The antibody Fv covered a patch of a bacterial helix-turn-helix domain protein made up of one helix and the loops and strand beside it, a surface that mixed charged and polar groups with exposed hydrophobic side chains. All structures here were computed, and every outcome came from a prediction about the interface, with nothing measured.

Target: MAGIRAARLDRSPRLQRVLELLSDGRWYSTLDIVIGAGVCAVNSCIAELRANGIPVVCRRVGRERFEYRIGSSDGRA

Starting design: VH: QVQLVQSGAEVKKPGASVKVSCKGSGYTFTSDSIHWVRQAPGQRLEWIGEINPKDGTTRYNQKFKGRVTLTVDISASTAYMELSSLRSEDTAVYYCARDKKVIVFFDIWGQGTLVTVSS VL: DVVMTQSPLSLPVTPGEPASISCRSSQSLLGGLGLDSLNWYLQKPGQSPQLLIYGGYIRKSGVPDRFSGSGSGTDFTLKISRVEAEDVGVYYCMQALQYPFTFGQGTKVEIK

The predicted pose of the binder on its target:
């Protein structure tokens, strides 16, 4: 926990690929993210995006099936 | 492949109207918004407006003084821009572009439609 | 309206050399996601604009890594680490924070 560091979004191509996939605001499954963004550790990518301030929300859609999207921004002007 | 294909060039007289089409393919048409942007010769790009195909919601650049109307035909996966009361300064290339809604950027652009307004 | 100001407006370069383009906005572009609502587009001769950078610094997938964006708030920079012949065209910054969305004047990059 305290010894684990999130990669910086500005320096992480894999986080940027996940962010780009999620940029339309639709719900994406774990598998959609693996295939669409070319990443292996989806849970880690989501946690790191959150640490970079991106409000990724998760919903359960089955037993061990989860979907993700960018939620509403609290920083809207 | 994802693409936006626009209707062909138009020549119009002042006071007329023009309607440019923009057909989307290779993606779910209602999932992303369509924006219209023009470029007069030698000038910068200028944003005209946007339409959300899912619900028809529009937003317009006030610079066009209500002369522009954006519509969609979901069944044809086609967006339309109609510009009325044409003036010579409306001579430009008109583009449609796809917007990723939550993080706004125009990732796919149509090929452009030249609209020439001359006496 | 948010005014976008680019410099230089013309940028002749030698192939293989770096290039740098500045874009300044009349107000902060920091958006609600903690990203600046600032995009960079390239319009090659006779073509439609194409997206290079969004969020101030995020390279669109498929864009070569010689392109990079930096800056925040009101002051942004696009850099090309090594200009290639295919990079010629007009570069535009665009703000997407406030309606109407507005573009800079463009920076014409050409081989000298």
């Amino acid at each position: 926990m305290a010894g684990i560091r999130a990669a910086r979004l500005d320096r992480s191509p894999r986080l940027q690929r996940v962010l780009e996939l999620l940029s339309d605001g639709r719900w994406y499954s774990t598998l959609d993210i693996v295939i669409g963004a070319g990443v292996c550790a989806v849970n880690s990518c989501i946690a790191e995006l959150r640490a970079n301030g991106i409000p990724v929300v998760c919903r359960r859609v089955g037993r061990e099936r989860f979907e993700y999207r960018i939620g509403s921004s609290d920083g809207r002007a | 492949q994802v693409q936006l294909v626009q209707s062909g060039a138009e020549v119009k007289k002042p006071g007329a109207s023009v309607k440019v089409s923009c057909k989307g393919s290779g993606y779910t048409f209602t999932s992303d918004s369509i924006h219209w942007v023009r470029q007069a010769p030698g000038q910068r790009l200028e944003w005209i407006g946007e339409i959300n195909p899912k619900d028809g919601t529009t937003r317009y650049n006030q610079k066009f003084k209500g002369r522009v109307t954006l519509t969609v035909d979901i069944s044809a996966s086609t967006a339309y821009m109609e510009l009325s009361s044409l003036r010579s300064e409306d001579t430009a290339v008109y583009y449609c572009a796809r917007d990723k809604k939550v993080i706004v950027f125009f990732d796919i652009w149509g090929q452009g439609t030249l609209v020439t307004v001359s006496s | 309206d948010v005014v976008m100001t680019q410099s230089p407006l013309s940028l002749p370069v030698t192939p293989g050399e770096p290039a740098s383009i500045s874009c300044r906005s009349s107000q902060s572009l920091l958006g609600g996601l903690g990203l600046d609502s600032l995009n960079w587009y390239l319009q090659k001769p006779g073509q439609s604009p194409q997206l290079l950078i969004y969020g101030g610094y995020i390279r669109k997938s498929g864009v070569p890594d010689r392109f990079s964006g930096s800056g925040s708030g009101t002051d942004f920079t696009l850099k090309i680490s090594r200009v290639e012949a295919e990079d010629v065209g007009v570069y535009y910054c665009m703000q997407a924070l406030q309606y109407p969305f507005t573009f800079g004047q463009g920076t014409k990059v050409e081989i000298k």

Numbering is sequential along each chain and follows no antibody scheme. Binder residues are marked heavy or light, and unmarked residues belong to the target.

At the start, CDR-H3 lay against the helix end around S23, CDR-L2 met L9, D10, Q16 and E20, and CDR-L1 reached P55 and S73. Each design was made from the template, the best design so far, which was initially the starting Fv.

## Design 1: light L33N and Y57N

Light L33 in CDR-L1 rested on P55 and S73, and light Y57 in CDR-L2 on L9 and D10. With both swapped for asparagine, the design came out far behind in the prediction. It could not be placed reliably on the target. Two small amides probably supplied too little nonpolar surface, though neither swap could be blamed alone.

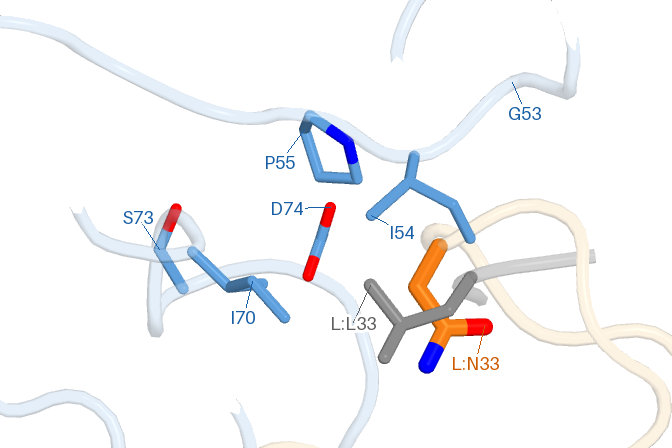
Light L33N is shown near P55, I70 and S73, with the old side chain gray, the new one orange and target residues blue. Only one of the repeated predictions is pictured each time, with dashes for its possible hydrogen bonds; the text counts only contacts that most of the models share.

## Design 2: heavy V102Y and light G32Y

Tyrosines replaced light G32, which grazed S73, and heavy V102, a CDR-H3 residue that touched G25 and I70 and shared a backbone hydrogen bond with S23. The result was expected to be a much weaker binder. No dependable binding geometry emerged, perhaps because one or both rings lacked room.

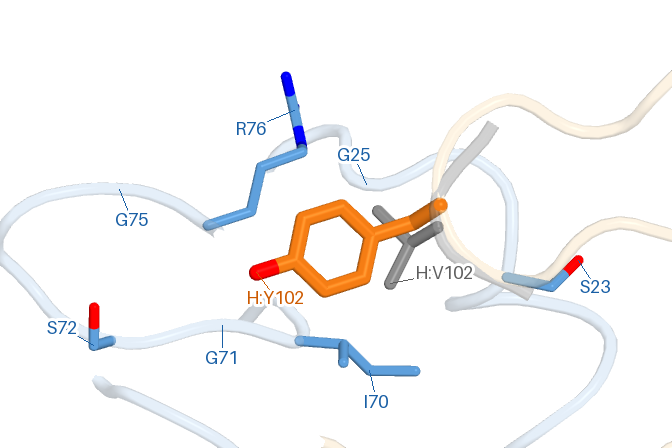
Heavy V102Y is shown with S23, G25 and I70.

## Design 3: light G32E and L33S

These swaps changed adjacent CDR-L1 residues, the glycine that skimmed S73 and the leucine that covered P55 and S73. The prediction put the design far behind the template and left its position uncertain. Light L33 had now turned polar in two losing designs, suggesting a need for hydrophobic contact there, although another swap accompanied it each time.

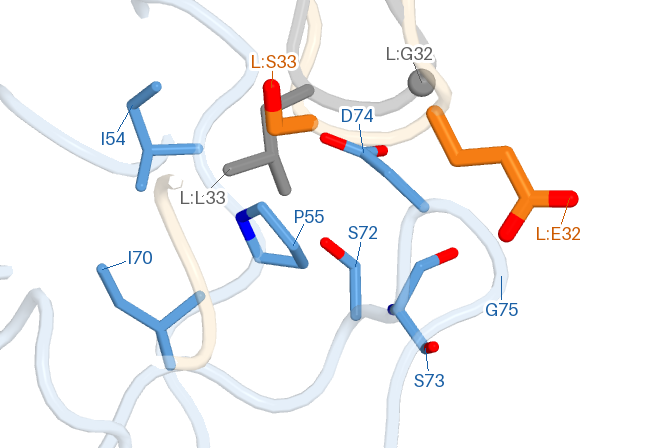
Light L33S and G32E are shown near P55, I70 and S73.

## Design 4: light Y57R

Arginine replaced the tyrosine that lay against L9 and D10. This design was expected to be a weaker binder. Arginine could in principle pair with D10, but there was no trustworthy model of the complex to show it. A flat ring probably suited this loop better than a flexible, charged chain.

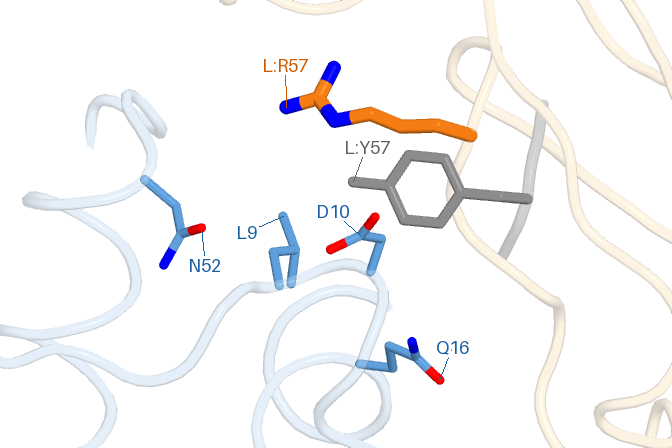
Light Y57R is shown with L9, D10 and Q16.

## Design 5: heavy K101G and light G31N

Heavy K101 only brushed S23 and D24, and light G31 had no lasting contact. With both swapped, the design came out far behind in the prediction and had no settled placement. The original contacts did not explain so large a loss. Adding a glycine to one loop and removing one from another may have altered their shapes.

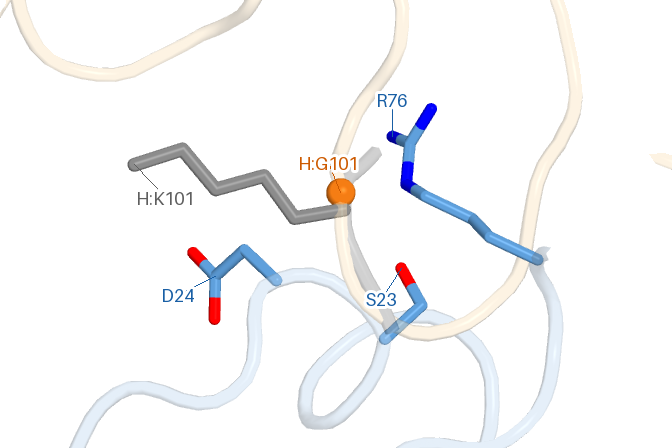
Heavy K101G is shown with S23, D24 and R76.

## Design 6: light I58T

Light I58 in CDR-L2, which leaned on Q16, became threonine. This single swap gave what was expected to be a much weaker binder, with no reliable fit to the target. Threonine keeps isoleucine's branching but is shorter and polar, so the position appeared to need hydrophobic bulk.

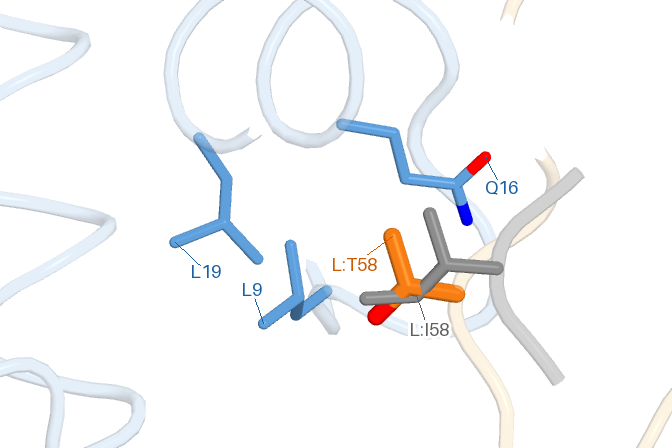
Light I58T is shown with L9, Q16 and L19.

## Design 7: heavy S31H and F106L

Heavy S31 in CDR-H1 just reached R26, while heavy F106 in CDR-H3 made no consistent contact. The design came out about level in the prediction, and neither swap was kept. The histidine lay against R26 and hydrogen-bonded to it, and the leucine stayed off the target. Either the new contact was worth little or the second swap offset it.

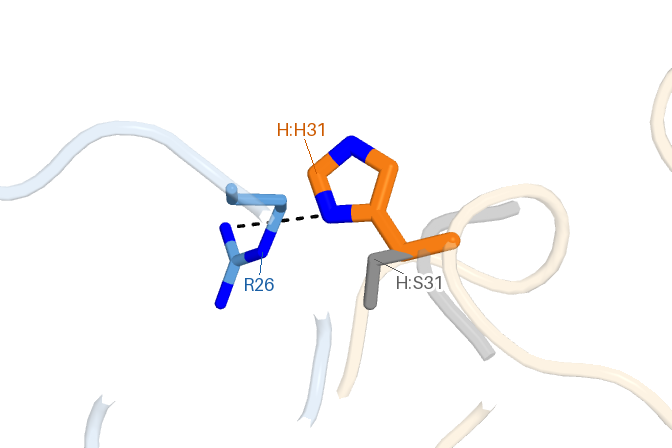
Heavy S31H is shown beside R26.

## Design 8: heavy V102Y

This time the only residue changed was the valine that touched G25 and I70 and bonded to the S23 backbone. The design fell far behind in the prediction, and its binding geometry was unresolved. This swap was therefore enough to account for the loss in design 2. A bulky ring probably kept CDR-H3 from approaching S23 closely.

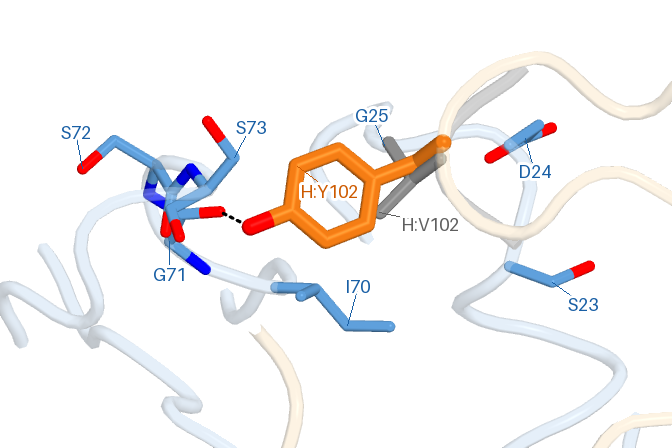
Heavy V102Y is shown among S23, D24, G25 and I70.

## Design 9: heavy K101H and I103F

Heavy K101 lightly touched S23 and D24, whereas heavy I103 nestled against L19, S23 and I70 and made its own backbone hydrogen bond to S23. A much weaker binder was expected from these swaps. No convincing complex was obtained. Phenylalanine may have fitted the isoleucine's niche poorly, but loss of the lysine, shared with design 5, could also have mattered.

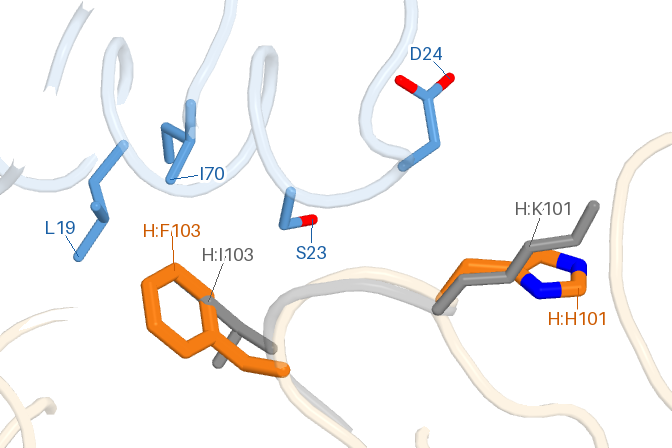
Heavy I103F and K101H are shown with L19, S23, D24 and I70.

## Design 10: light G32E and R59M

Both original residues made only glancing contact, light G32 with S73 and light R59 with Q16 and E20. The design came out far behind in the prediction, with no secure placement. As in design 3, glutamate may have restricted the loop or put an acid too near D74, but its effect was not isolated.

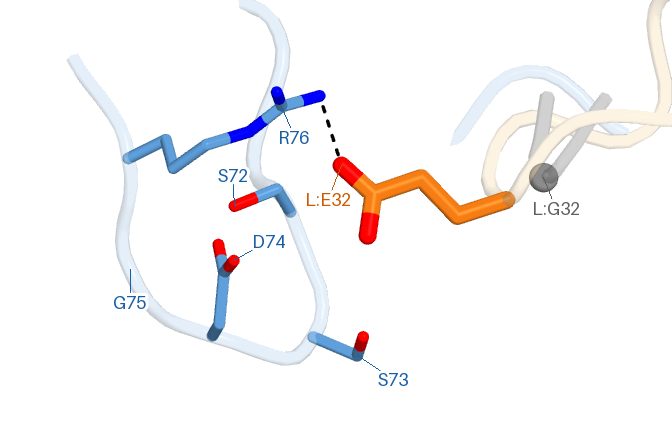
Light G32E is shown near S73, D74 and R76.

## Design 11: heavy S31H and light R59P

Histidine again replaced the serine at the fringe of R26, and proline replaced the CDR-L2 arginine that grazed Q16 and E20. The design was expected to be a stronger binder and became the template.

Heavy H31 rested on R26 and light P59 on Q16. Light I58 traded Q16 for L9, light Y54 gained L19, and light L33 gained I70, while heavy K100 no longer pressed against D24. Since the histidine had brought no net gain in design 7, proline was the likelier cause, perhaps by stiffening CDR-L2 in a shape that favored hydrophobic packing.

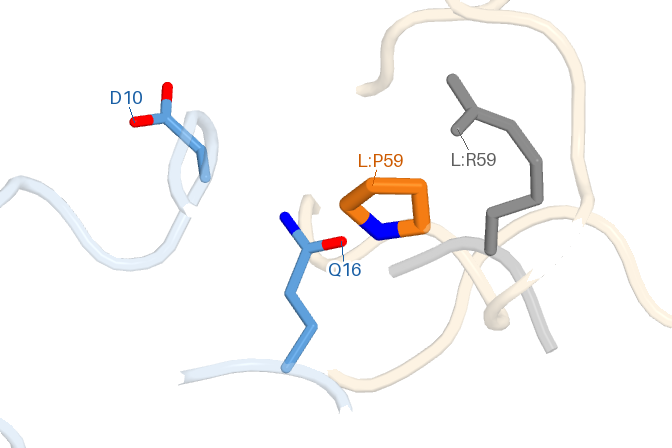
Light R59P is shown with D10 and Q16.

## Design 12: heavy H31D and light P59R

The histidine against R26 became aspartate, and the proline against Q16 returned to arginine. The design came out behind the new template in the prediction. Yet salt bridges formed from heavy D31 to R26, from heavy E50 and heavy D99 to R76, and from heavy K100 to D24.

Meanwhile light R59 hardly reached Q16 and E20, light Y54 lost L19, and light I58 lost both L9 and L19. Ion pairs pay a price for shedding water, and these apparently could not make up for the lost packing.

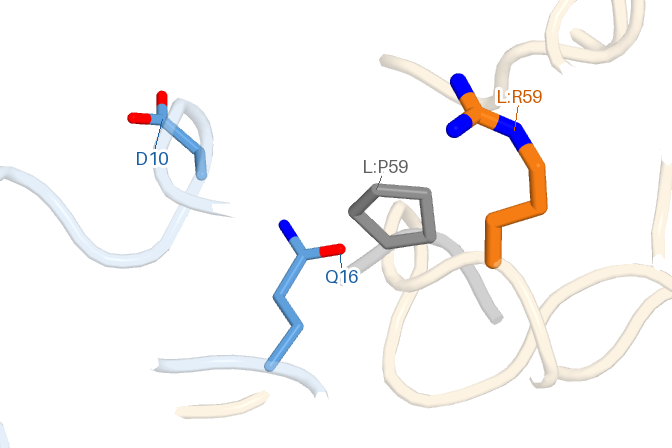
Light P59R is shown with D10 and Q16.

## Design 13: heavy D32N

Asparagine replaced heavy D32, a CDR-H1 aspartate that sat close to D24. The design came out ahead in the prediction and became the template, keeping heavy H31 and light P59. The asparagine scarcely touched D24. Heavy K100 gained a hydrogen bond to the E20 backbone, and light K60 lost its packing against E20. Because the swap preserved size while removing charge, relief of repulsion between two acids was the likely reason.

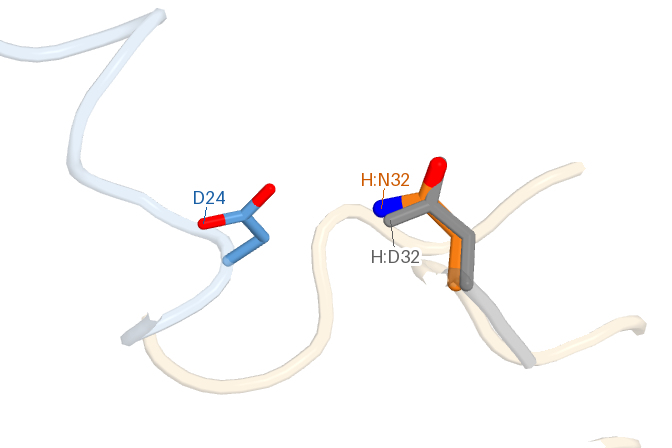
Heavy D32N is shown beside D24.

## Design 14: light L35I and P59R

Light L35 in CDR-L1 lay on I54, and light P59 on Q16. Swapping them for isoleucine and arginine was expected to give a weaker binder, so the template stood. Light I35 still met I54, while light R59 hydrogen-bonded to the D10 backbone in place of the Q16 contact. Both designs that removed the proline had now lost ground, which pointed to its value, although each carried a second swap.

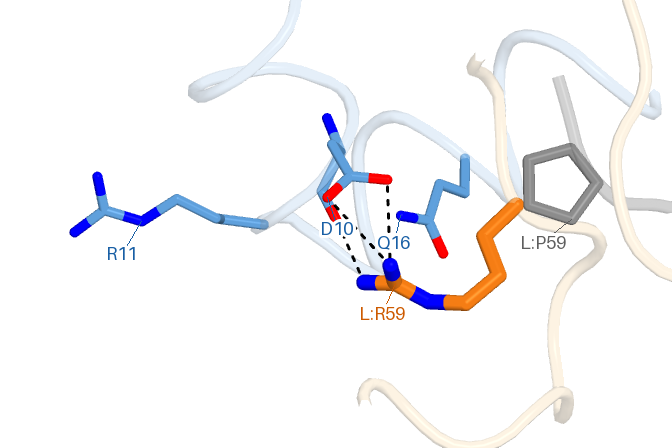
Light P59R is shown with D10, R11 and Q16.

## Design 15: heavy N32T and V102A

Heavy N32 skimmed D24, and heavy V102 touched D24, G25 and I70 while bonding to the S23 backbone. With threonine and alanine in their places, the design came out ahead in the prediction, and both swaps were kept.

Heavy T32 had no persistent contact, and heavy A102 retained only the backbone hydrogen bond, so added contact at these positions did not explain the gain. A smaller side chain may have let CDR-H3 settle more easily, consistent with the loss on tyrosine, but the threonine could also have contributed.

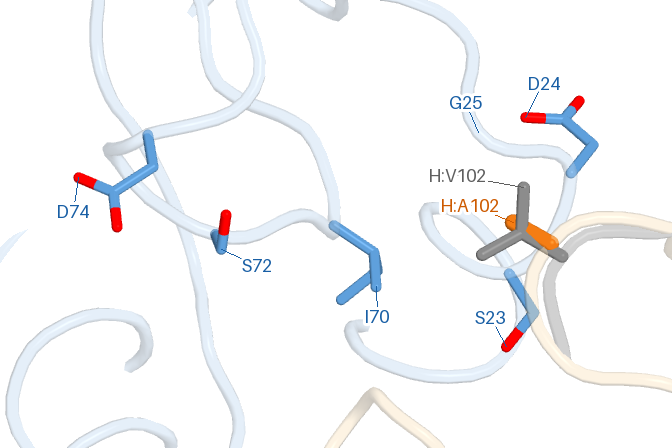
Heavy V102A is shown with S23, D24, G25 and I70.

## The resulting interface

Design 15 was the best overall, carrying heavy S31H, D32T and V102A and light R59P. Its interface was modelled with confidence, and it was expected to be a much stronger binder than the starting Fv.

Final design: VH: QVQLVQSGAEVKKPGASVKVSCKGSGYTFTHTSIHWVRQAPGQRLEWIGEINPKDGTTRYNQKFKGRVTLTVDISASTAYMELSSLRSEDTAVYYCARDKKAIVFFDIWGQGTLVTVSS VL: DVVMTQSPLSLPVTPGEPASISCRSSQSLLGGLGLDSLNWYLQKPGQSPQLLIYGGYIPKSGVPDRFSGSGSGTDFTLKISRVEAEDVGVYYCMQALQYPFTFGQGTKVEIK

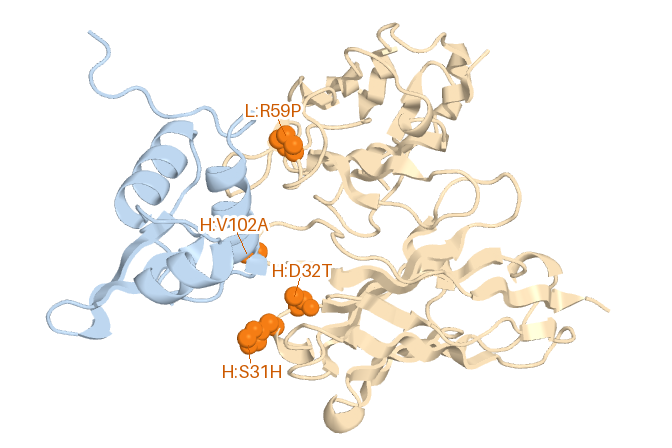
The whole final complex is shown with the target pale blue, the binder pale orange and side chains that differ from the start as orange spheres.

The predictions favored a binder that gripped the helix end through its backbone, with heavy A102 and heavy I103 bonded to S23 and heavy K100 to D24. A small side chain suited heavy 102, and a branched aliphatic one at heavy 103 covered L19 and I70. Nearby, heavy 32 fared better uncharged, while heavy H31 met R26 with uncertain benefit.

On the light chain they favored hydrophobic and aromatic cover: light L33 on P55 and I70, light Y57 on D10, light I58 on L9 and L19, and light P59 on D10 and Q16. Light Y54 and light S61 also held E20, though neither was varied. Designs fell behind when they put aromatic bulk at heavy 102 or 103, made the light chain's packing residues polar, or replaced heavy K101 or the glycines at light 31 and 32, although many of these swaps were seen only in pairs. Extra salt bridges were not favored when they came at the cost of packing on L9 and L19.